Biochemist: Which surface of the target, a phage XkdN-like protein from Paenibacillus, does this 73-residue minibinder cover?

The target is: MKKDNEPIQSETLLANETDILRGLLDAAANTEGERQLIEIARKGKVFFRFSIRPLAEAEYNACRDKATKYKKNRRLGGIKMPDDTDTARYRSYLIYEATVPEDQQKVWNNKAAWDQLNVISGVQLIDKVLLPGEKDAIIEQIDRLSGYDLDDDESSEAEEVIKN

The starting binder is: EEEEEEEEESGEEEIEVRLRELPDGGKILTFIRRRGDSSVIVYVFFSSASSSSRIRRYLRMYRSRHRLRLYRQ

Structure prediction before any mutation:
Amino acid sequence: MKKDNEPIQSETLLANETDILRGLLDAAANTEGERQLIEIARKGKVFFRFSIRPLAEAEYNACRDKATKYKKNRRLGGIKMPDDTDTARYRSYLIYEATVPEDQQKVWNNKAAWDQLNVISGVQLIDKVLLPGEKDAIIEQIDRLSGYDLDDDESSEAEEVIKN
Amino acid sequence: EEEEEEEEESGEEEIEVRLRELPDGGKILTFIRRRGDSSVIVYVFFSSASSSSRIRRYLRMYRSRHRLRLYRQ
Repeated sequence: MKKDNEPIQSETLLANETDILRGLLDAAANTEGERQLIEIARKGKVFFRFSIRPLAEAEYNACRDKATKYKKNRRLGGIKMPDDTDTARYRSYLIYEATVPEDQQKVWNNKAAWDQLNVISGVQLIDKVLLPGEKDAIIEQIDRLSGYDLDDDESSEAEEVIKN
Repeated sequence: EEEEEEEEESGEEEIEVRLRELPDGGKILTFIRRRGDSSVIVYVFFSSASSSSRIRRYLRMYRSRHRLRLYRQ
């Protein structure tokens, strides 16, 4: 195919309005499309798996709000002031929200599991089935996916690890 | 130099990392975190179009807080 302007194929193609829009859409899709699979195993037995996705800052804030109690401060005219954040609940909200929708339904919203374990929400199921150390590891991955640990100069040593 | 003597008593800070290449050019990076009898395994999938720089970035992010042991398969 001849081209009228044989494709500008240089990266300057992204400088045009159409290419800029595509780049923005691709960046948004790339962020949403990055998935990691988490597998929980204990004593050599695999219990279950679920995939996680990145969280936006608004989603982190929503999780914190759900786990934070507020009190009115009468000295300040009844303004609501944060009182206490339930750390365990916050962590479980993060895991639930970062779980991809398909796995939210299959794993955390598994109604048979809710009935058997006498819970009424995916977050309660998370509390029943994940150990604190497992939650830590999962949340670290959520943070990495979400861009919090993208610093590439953080480690000042680079040996003993077999390089690619 | 010796500042790292402290974390080692926790004994589980080393993360096993495995890299596997698929026949179609895709890659799977596996991070295995063990703590006592519990393991959390993270699978990160890369398409054949993904570059080694993304893999290296993931490795660097883990190394900021953990020691890595890399295995190639």

Structural biologist: An exposed strand edge and a neighbouring helix. The binder's third strand pairs with the target's backbone from Leu37 to Ala41, while the binder's helix reaches target Gln141, Arg144 and the loop beyond. All structures and binding changes here are computed predictions, with nothing measured.

Biochemist: With the starting design as the incumbent, would you keep or drop the mutant with Asp37→Gln and Ser39→Phe?

Structural biologist: Drop it; predicted binding suffers. Both positions retain their backbone hydrogen bonds, to target Lys43 and Ala41 respectively, but the binder shifts and its His66 loses a hydrogen bond to target Glu140.

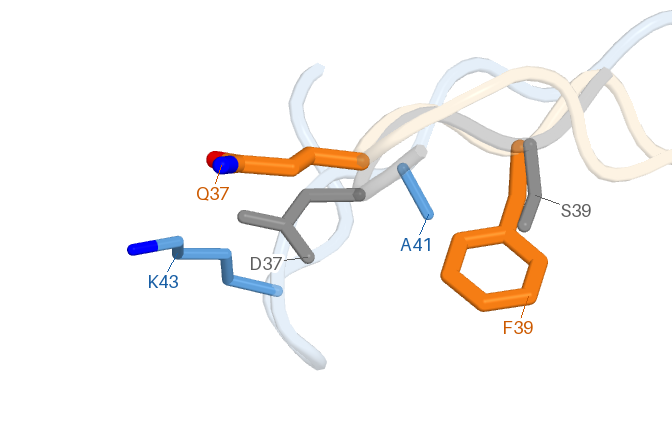
Asp37→Gln and Ser39→Phe beside target Ala41 and Lys43, with old side chains gray, new ones orange and target residues blue. Each close-up shows one of several predicted models, with close polar atoms joined by dashes; the discussion ignores those that don't recur across predictions.

Biochemist: Is Arg54→Met, in the helix, an improvement?

Structural biologist: No, modelled binding is neither better nor worse, so the incumbent stays. Methionine gives up a salt bridge to target Glu34, which suggests that bridge contributes little.

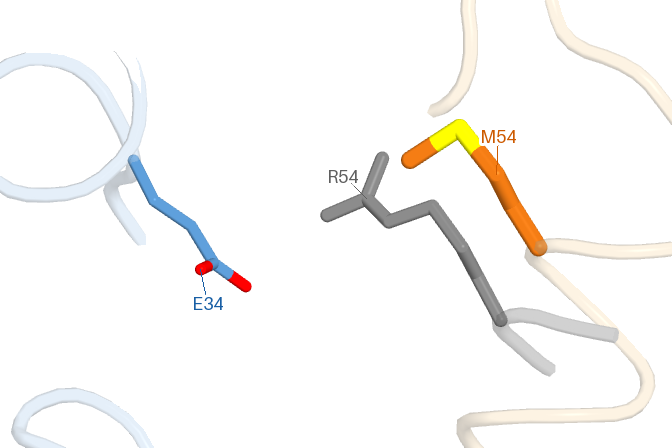
Arg54→Met near target Glu34.

Biochemist: Does Arg72→Gln, in the fourth strand, reduce binding?

Structural biologist: No, predicted binding holds. Neither side chain steadily touches the target, although the binder shifts and loses polar links to target Glu134 and Glu34. The mutation isn't retained.

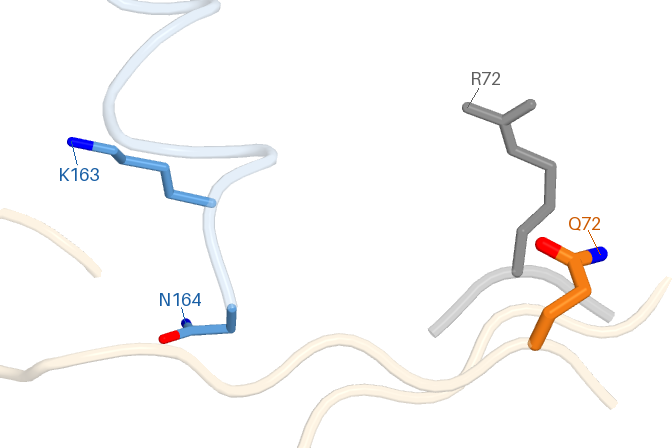
Arg72→Gln with target Lys163 and Asn164.

Biochemist: Is Tyr43→Arg with Leu70→Ile favourable?

Structural biologist: Neutral in the prediction, so neither is adopted. On the pairing strand, arginine still rests against target Leu37 and Glu39, replacing a hydrogen bond to that glutamate with a salt bridge. The binder moves somewhat, and its position 70 stays off the interface.

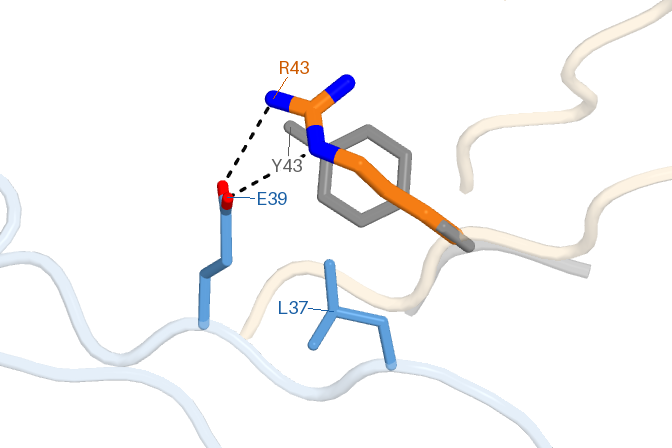
Tyr43→Arg beside target Leu37 and Glu39.

Biochemist: What happens when the second strand carries Arg33→Phe?

Structural biologist: Binding is predicted to improve, making this the incumbent. Arginine lies against target Ala137 and pairs with Glu140; phenylalanine gives up that salt bridge but covers both Ala137 and Gln141. This face of the target helix seems to reward packing more than charge pairing.

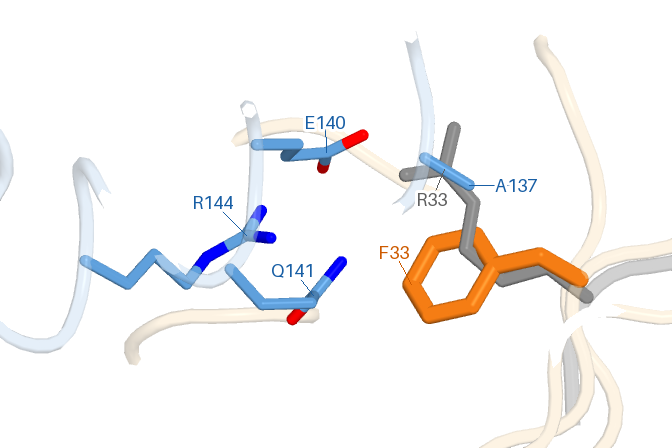
Arg33→Phe with target Ala137, Glu140 and Gln141.

Biochemist: Is Phe33→Asn with Ser38→Trp an upgrade or a downgrade?

Structural biologist: A large predicted downgrade, with no reliable bound arrangement. The ring covering target Ala137 goes, and a bulky tryptophan replaces the serine that hydrogen-bonds to target Glu134. Either could be responsible.

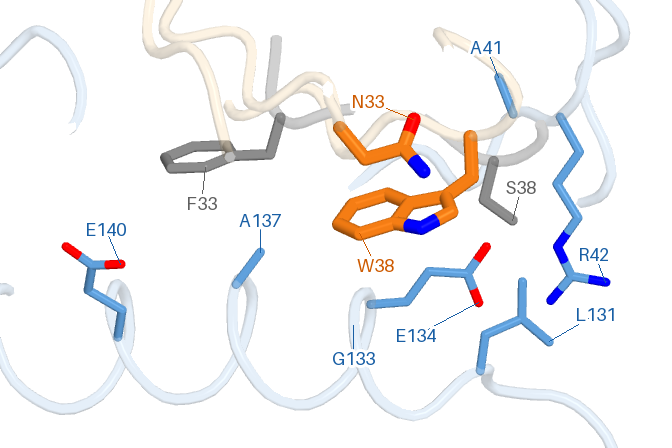
Phe33→Asn and Ser38→Trp near target Arg42, Glu134 and Ala137.

Biochemist: Would you keep Val40→Ile with Tyr58→Thr?

Structural biologist: Drop it; computed binding suffers. Isoleucine touches target Ile40, Glu134 and Ala137 just as valine does, while threonine in the binder's helix loses tyrosine's hydrogen bond to target Glu34. That loss may matter, but so may the extra bulk on the strand.

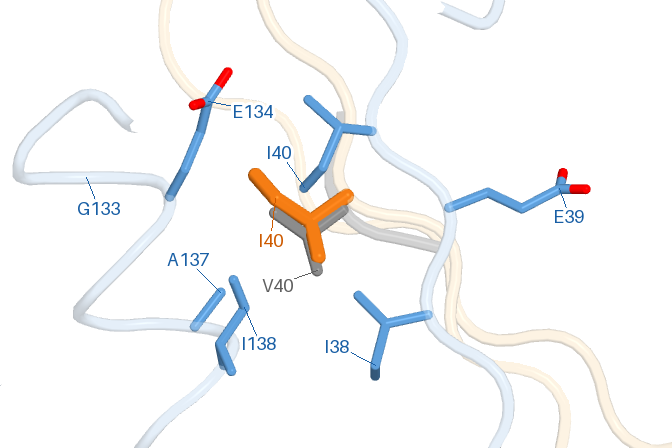
Val40→Ile among target Ile40, Glu134 and Ala137.

Biochemist: Does Tyr43→Arg with Ser64→Arg represent an improvement?

Structural biologist: Yes, a predicted improvement, and both join the incumbent. Binder Arg43 forms a salt bridge with target Glu39. Binder Arg64 reaches target Asp149, which serine doesn't, taking over from binder Arg65, and binder Arg57 gains a bridge to target Glu34. The earlier neutral Arg43 mutant points toward Arg64, though neither mutation is tested alone.

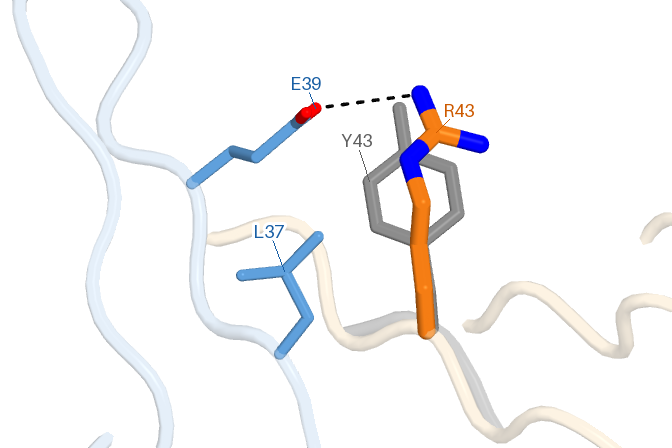
Tyr43→Arg against target Leu37 and Glu39.

Biochemist: Does Val40→Ala with Arg64→Val reduce binding?

Structural biologist: Yes, sharply in the model, and the binder sits differently. Alanine loses valine's packing against target Ile40 and Ala137, and the helix loses its bridge to target Asp149, so two anchors plausibly weaken together.

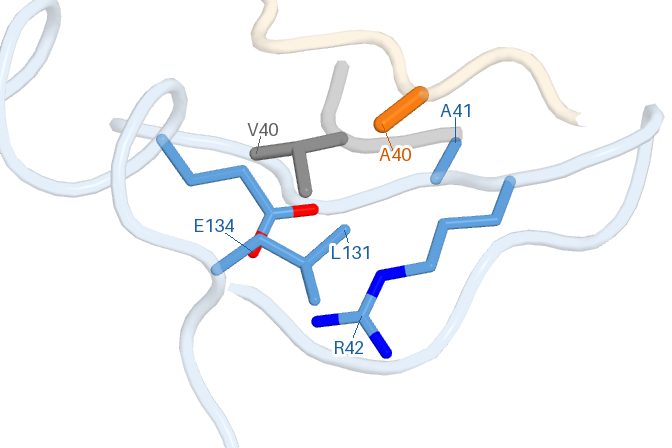
Val40→Ala near target Arg42 and Glu134, with the old binder overlaid on the new pose.

Biochemist: Is Asp37→Gln with Tyr62→Trp a favourable change?

Structural biologist: No, it is predicted to be strongly unfavourable. Glutamine preserves the loop's contacts with target Lys43. Tryptophan still lies on the target helix but loses tyrosine's hydrogen bonds to target Gln36 and Gln141, and the shifted binder loses bridges to target Glu34 and Asp149.

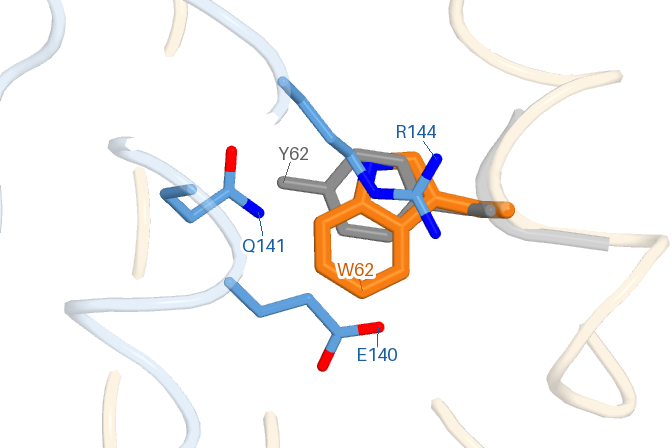
Tyr62→Trp near target Glu140, Gln141 and Arg144, with the old binder overlaid on the new pose.

Biochemist: What happens with Tyr62→Leu and Arg64→Phe?

Structural biologist: Predicted binding deteriorates badly, and the binder can't be placed with confidence. These nonpolar replacements cannot supply the hydrogen bonds to target Gln36 and Gln141 or the bridge to Asp149, which may be why.

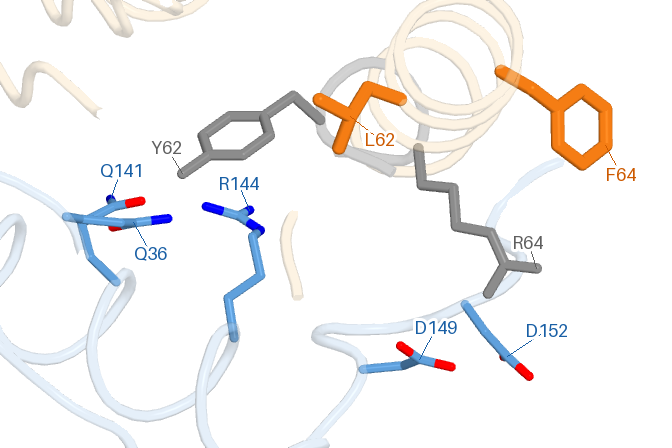
Tyr62→Leu and Arg64→Phe overlaid on the earlier pose, near target Gln36, Gln141 and Asp149.

Biochemist: Is Val42→Tyr with Arg65→Tyr an upgrade or a downgrade?

Structural biologist: A predicted upgrade, and the new incumbent. Binder Tyr42 keeps valine's packing against target Gln36, Ile38 and Gln141 and adds a hydrogen bond to Gln36. Binder Tyr65 trades contact with target Leu150 for Arg144 and Asp149, hydrogen-bonding to the latter. Strand pairing also extends, joining binder Phe45 to target Arg35, although some polar links to target Glu34 and Glu140 go. The credit belongs to the pair.

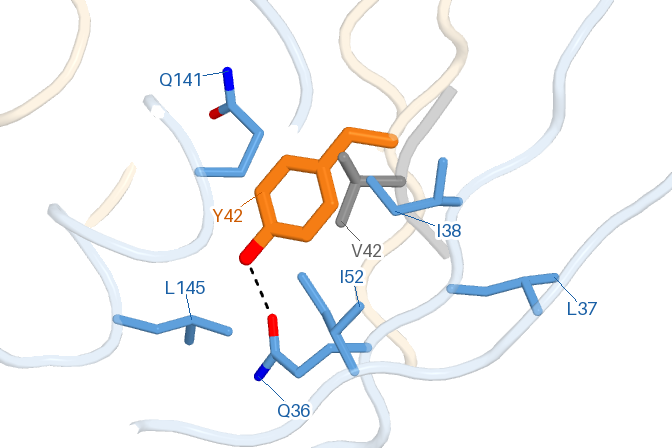
Val42→Tyr among target Gln36, Ile38 and Gln141.

Biochemist: Would you keep or drop His66→Asn, in the loop after the helix?

Structural biologist: Drop it; expected binding suffers. Histidine hydrogen-bonds to target Arg144, whereas asparagine, perhaps too short, finds no lasting partner. Contacts rearrange elsewhere, but gains such as a bridge to target Asp136 apparently don't compensate.

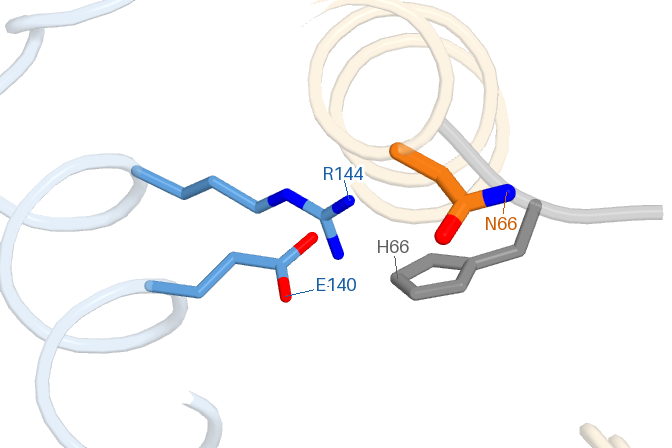
His66→Asn near target Glu140 and Arg144, with the old binder overlaid on the new pose.

Biochemist: Is Tyr42→Phe with Tyr58→Gly an improvement?

Structural biologist: No, a large predicted regression, with no dependable complex. Both tyrosines hydrogen-bond to target Gln36 in the incumbent, and neither replacement side chain can. Glycine may also destabilize the binder's helix.

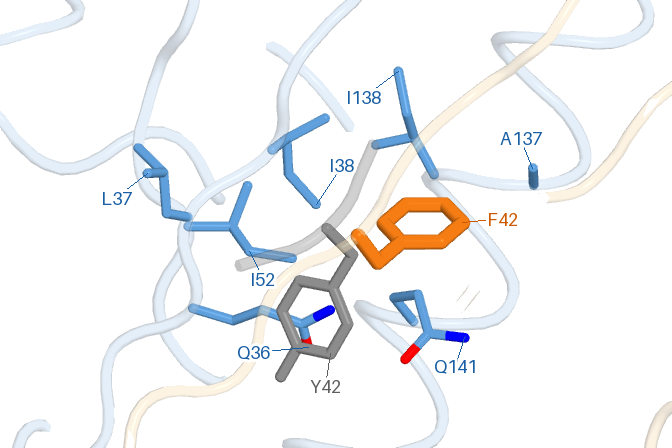
Tyr42→Phe with target Gln36, Ile38 and Gln141.

Biochemist: Does Tyr62→Ser with Tyr65→Arg reduce binding?

Structural biologist: Yes, predicted binding falls steeply, and the binder's placement becomes uncertain. Both rings lie against target Arg144 while hydrogen-bonding to Gln141 and Asp149 respectively, so the binder's helix probably loses much of its footing.

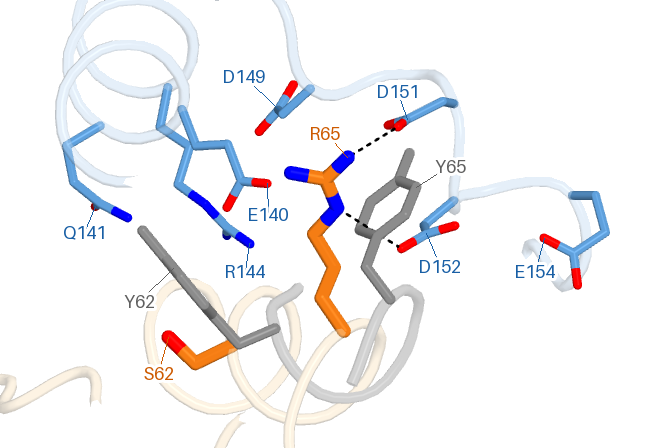
Tyr62→Ser and Tyr65→Arg near target Gln141, Arg144 and Asp149.

Biochemist: Is Ser39→Ala with Tyr62→Thr favourable?

Structural biologist: No, very unfavourable in the model. Alanine keeps the backbone bond to target Ala41, but threonine loses tyrosine's hold on target Gln141 and Arg144, and the binder shifts. The missing tyrosine is the likelier cause.

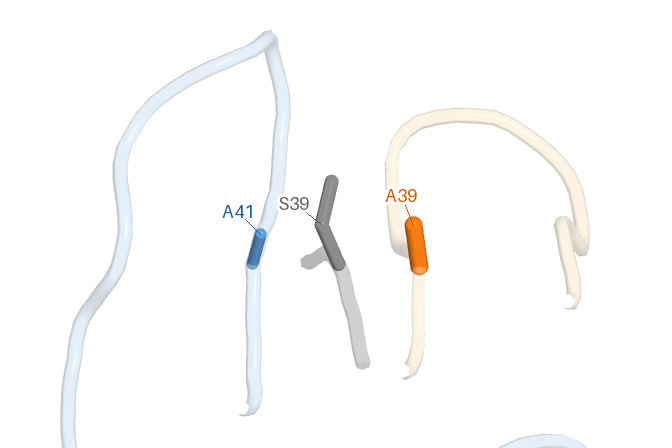
Ser39→Ala beside target Ala41.

Biochemist: What happens when the binder carries Phe45→Ala and Tyr62→Leu?

Structural biologist: Binding is expected to deteriorate greatly, and no convincing arrangement emerges. One mutation removes the ring covering target Arg35 and Leu37, the other the ring at target Gln141 and Arg144. Their effects can't be separated.

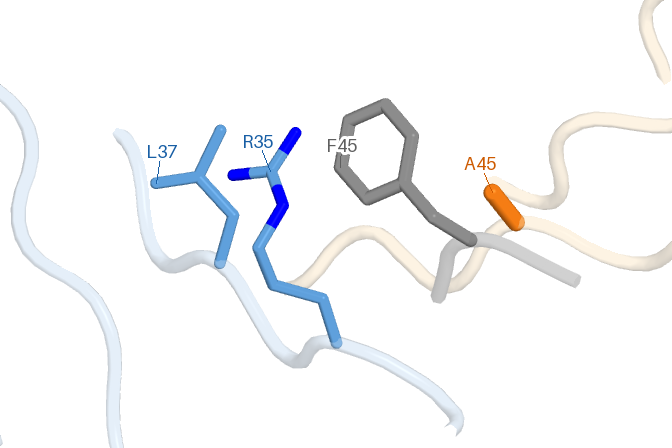
Phe45→Ala overlaid on the earlier pose, beside target Arg35 and Leu37.

Biochemist: Is Tyr42→Phe alone an upgrade or a downgrade?

Structural biologist: A severe predicted downgrade, without a trustworthy placement. Only the hydroxyl that bonds to target Gln36 is removed. Earlier designs manage with valine, so I infer that a large ring here needs that polar anchor, whereas a small side chain can do without it.

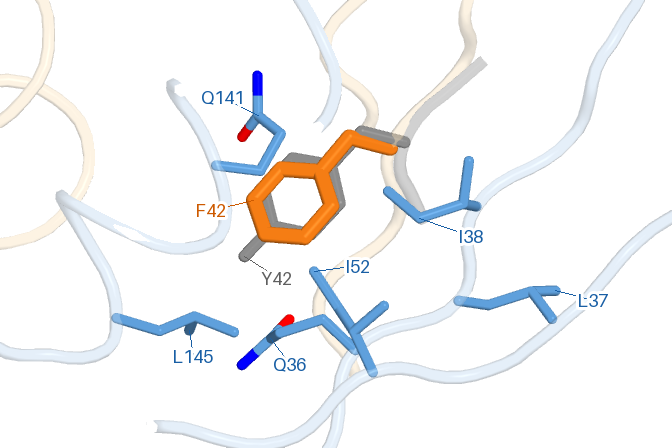
Tyr42→Phe among target Gln36, Ile38, Gln141 and Leu145.

Biochemist: Does Arg43→Tyr with Tyr65→Arg reduce binding?

Structural biologist: Yes, heavily in the prediction, leaving the binding geometry unresolved. It removes the salt bridge to target Glu39 and the ring against target Arg144 and Asp149. Both mutations restore starting residues, so their value seems to depend on the rest of the binder.

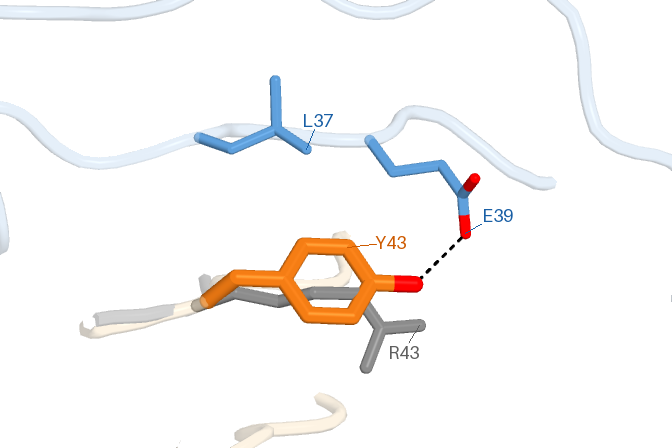
Arg43→Tyr beside target Leu37 and Glu39.

Biochemist: Which design is best overall?

Structural biologist: The incumbent carrying Arg33→Phe, Val42→Tyr, Tyr43→Arg, Ser64→Arg and Arg65→Tyr. It is predicted to bind far better than the start, with a confidently modelled interface.

Its sequence is: EEEEEEEEESGEEEIEVRLRELPDGGKILTFIFRRGDSSVIYRVFFSSASSSSRIRRYLRMYRRYHRLRLYRQ

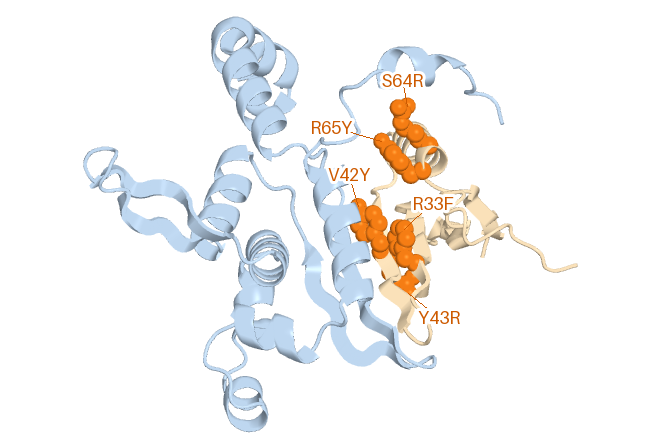
The final complex, with the target pale blue, the binder pale orange and side chains that differ from the start as orange spheres.

Biochemist: So what does this target want from a binder?

Structural biologist: The predictions favour a strand paired along target Arg35 to Ala41. On it, binder Val40 fits against target Ile38, Ile40 and Ala137, binder Tyr42 offers a hydroxyl to target Gln36, binder Arg43 complements target Glu39, and binder Phe45 covers target Leu37. Next door, binder position 33 does better with an aromatic ring than with arginine.

Around target Gln141, Arg144 and Asp149, they favour binder side chains that both pack and hydrogen-bond, Tyr62 and Tyr65, supported by His66. Binder Arg64 arrives in a favoured pair, though its salt bridge doesn't persist in the final model.

They argue against removing the binder's Tyr42 hydroxyl, shortening His66, or replacing Tyr58 or Tyr62. Every Tyr62 replacement is predicted to bind far worse, although each comes with a second mutation. Nor should every salt bridge be assumed valuable, since the one from binder Arg54 can go with no predicted cost.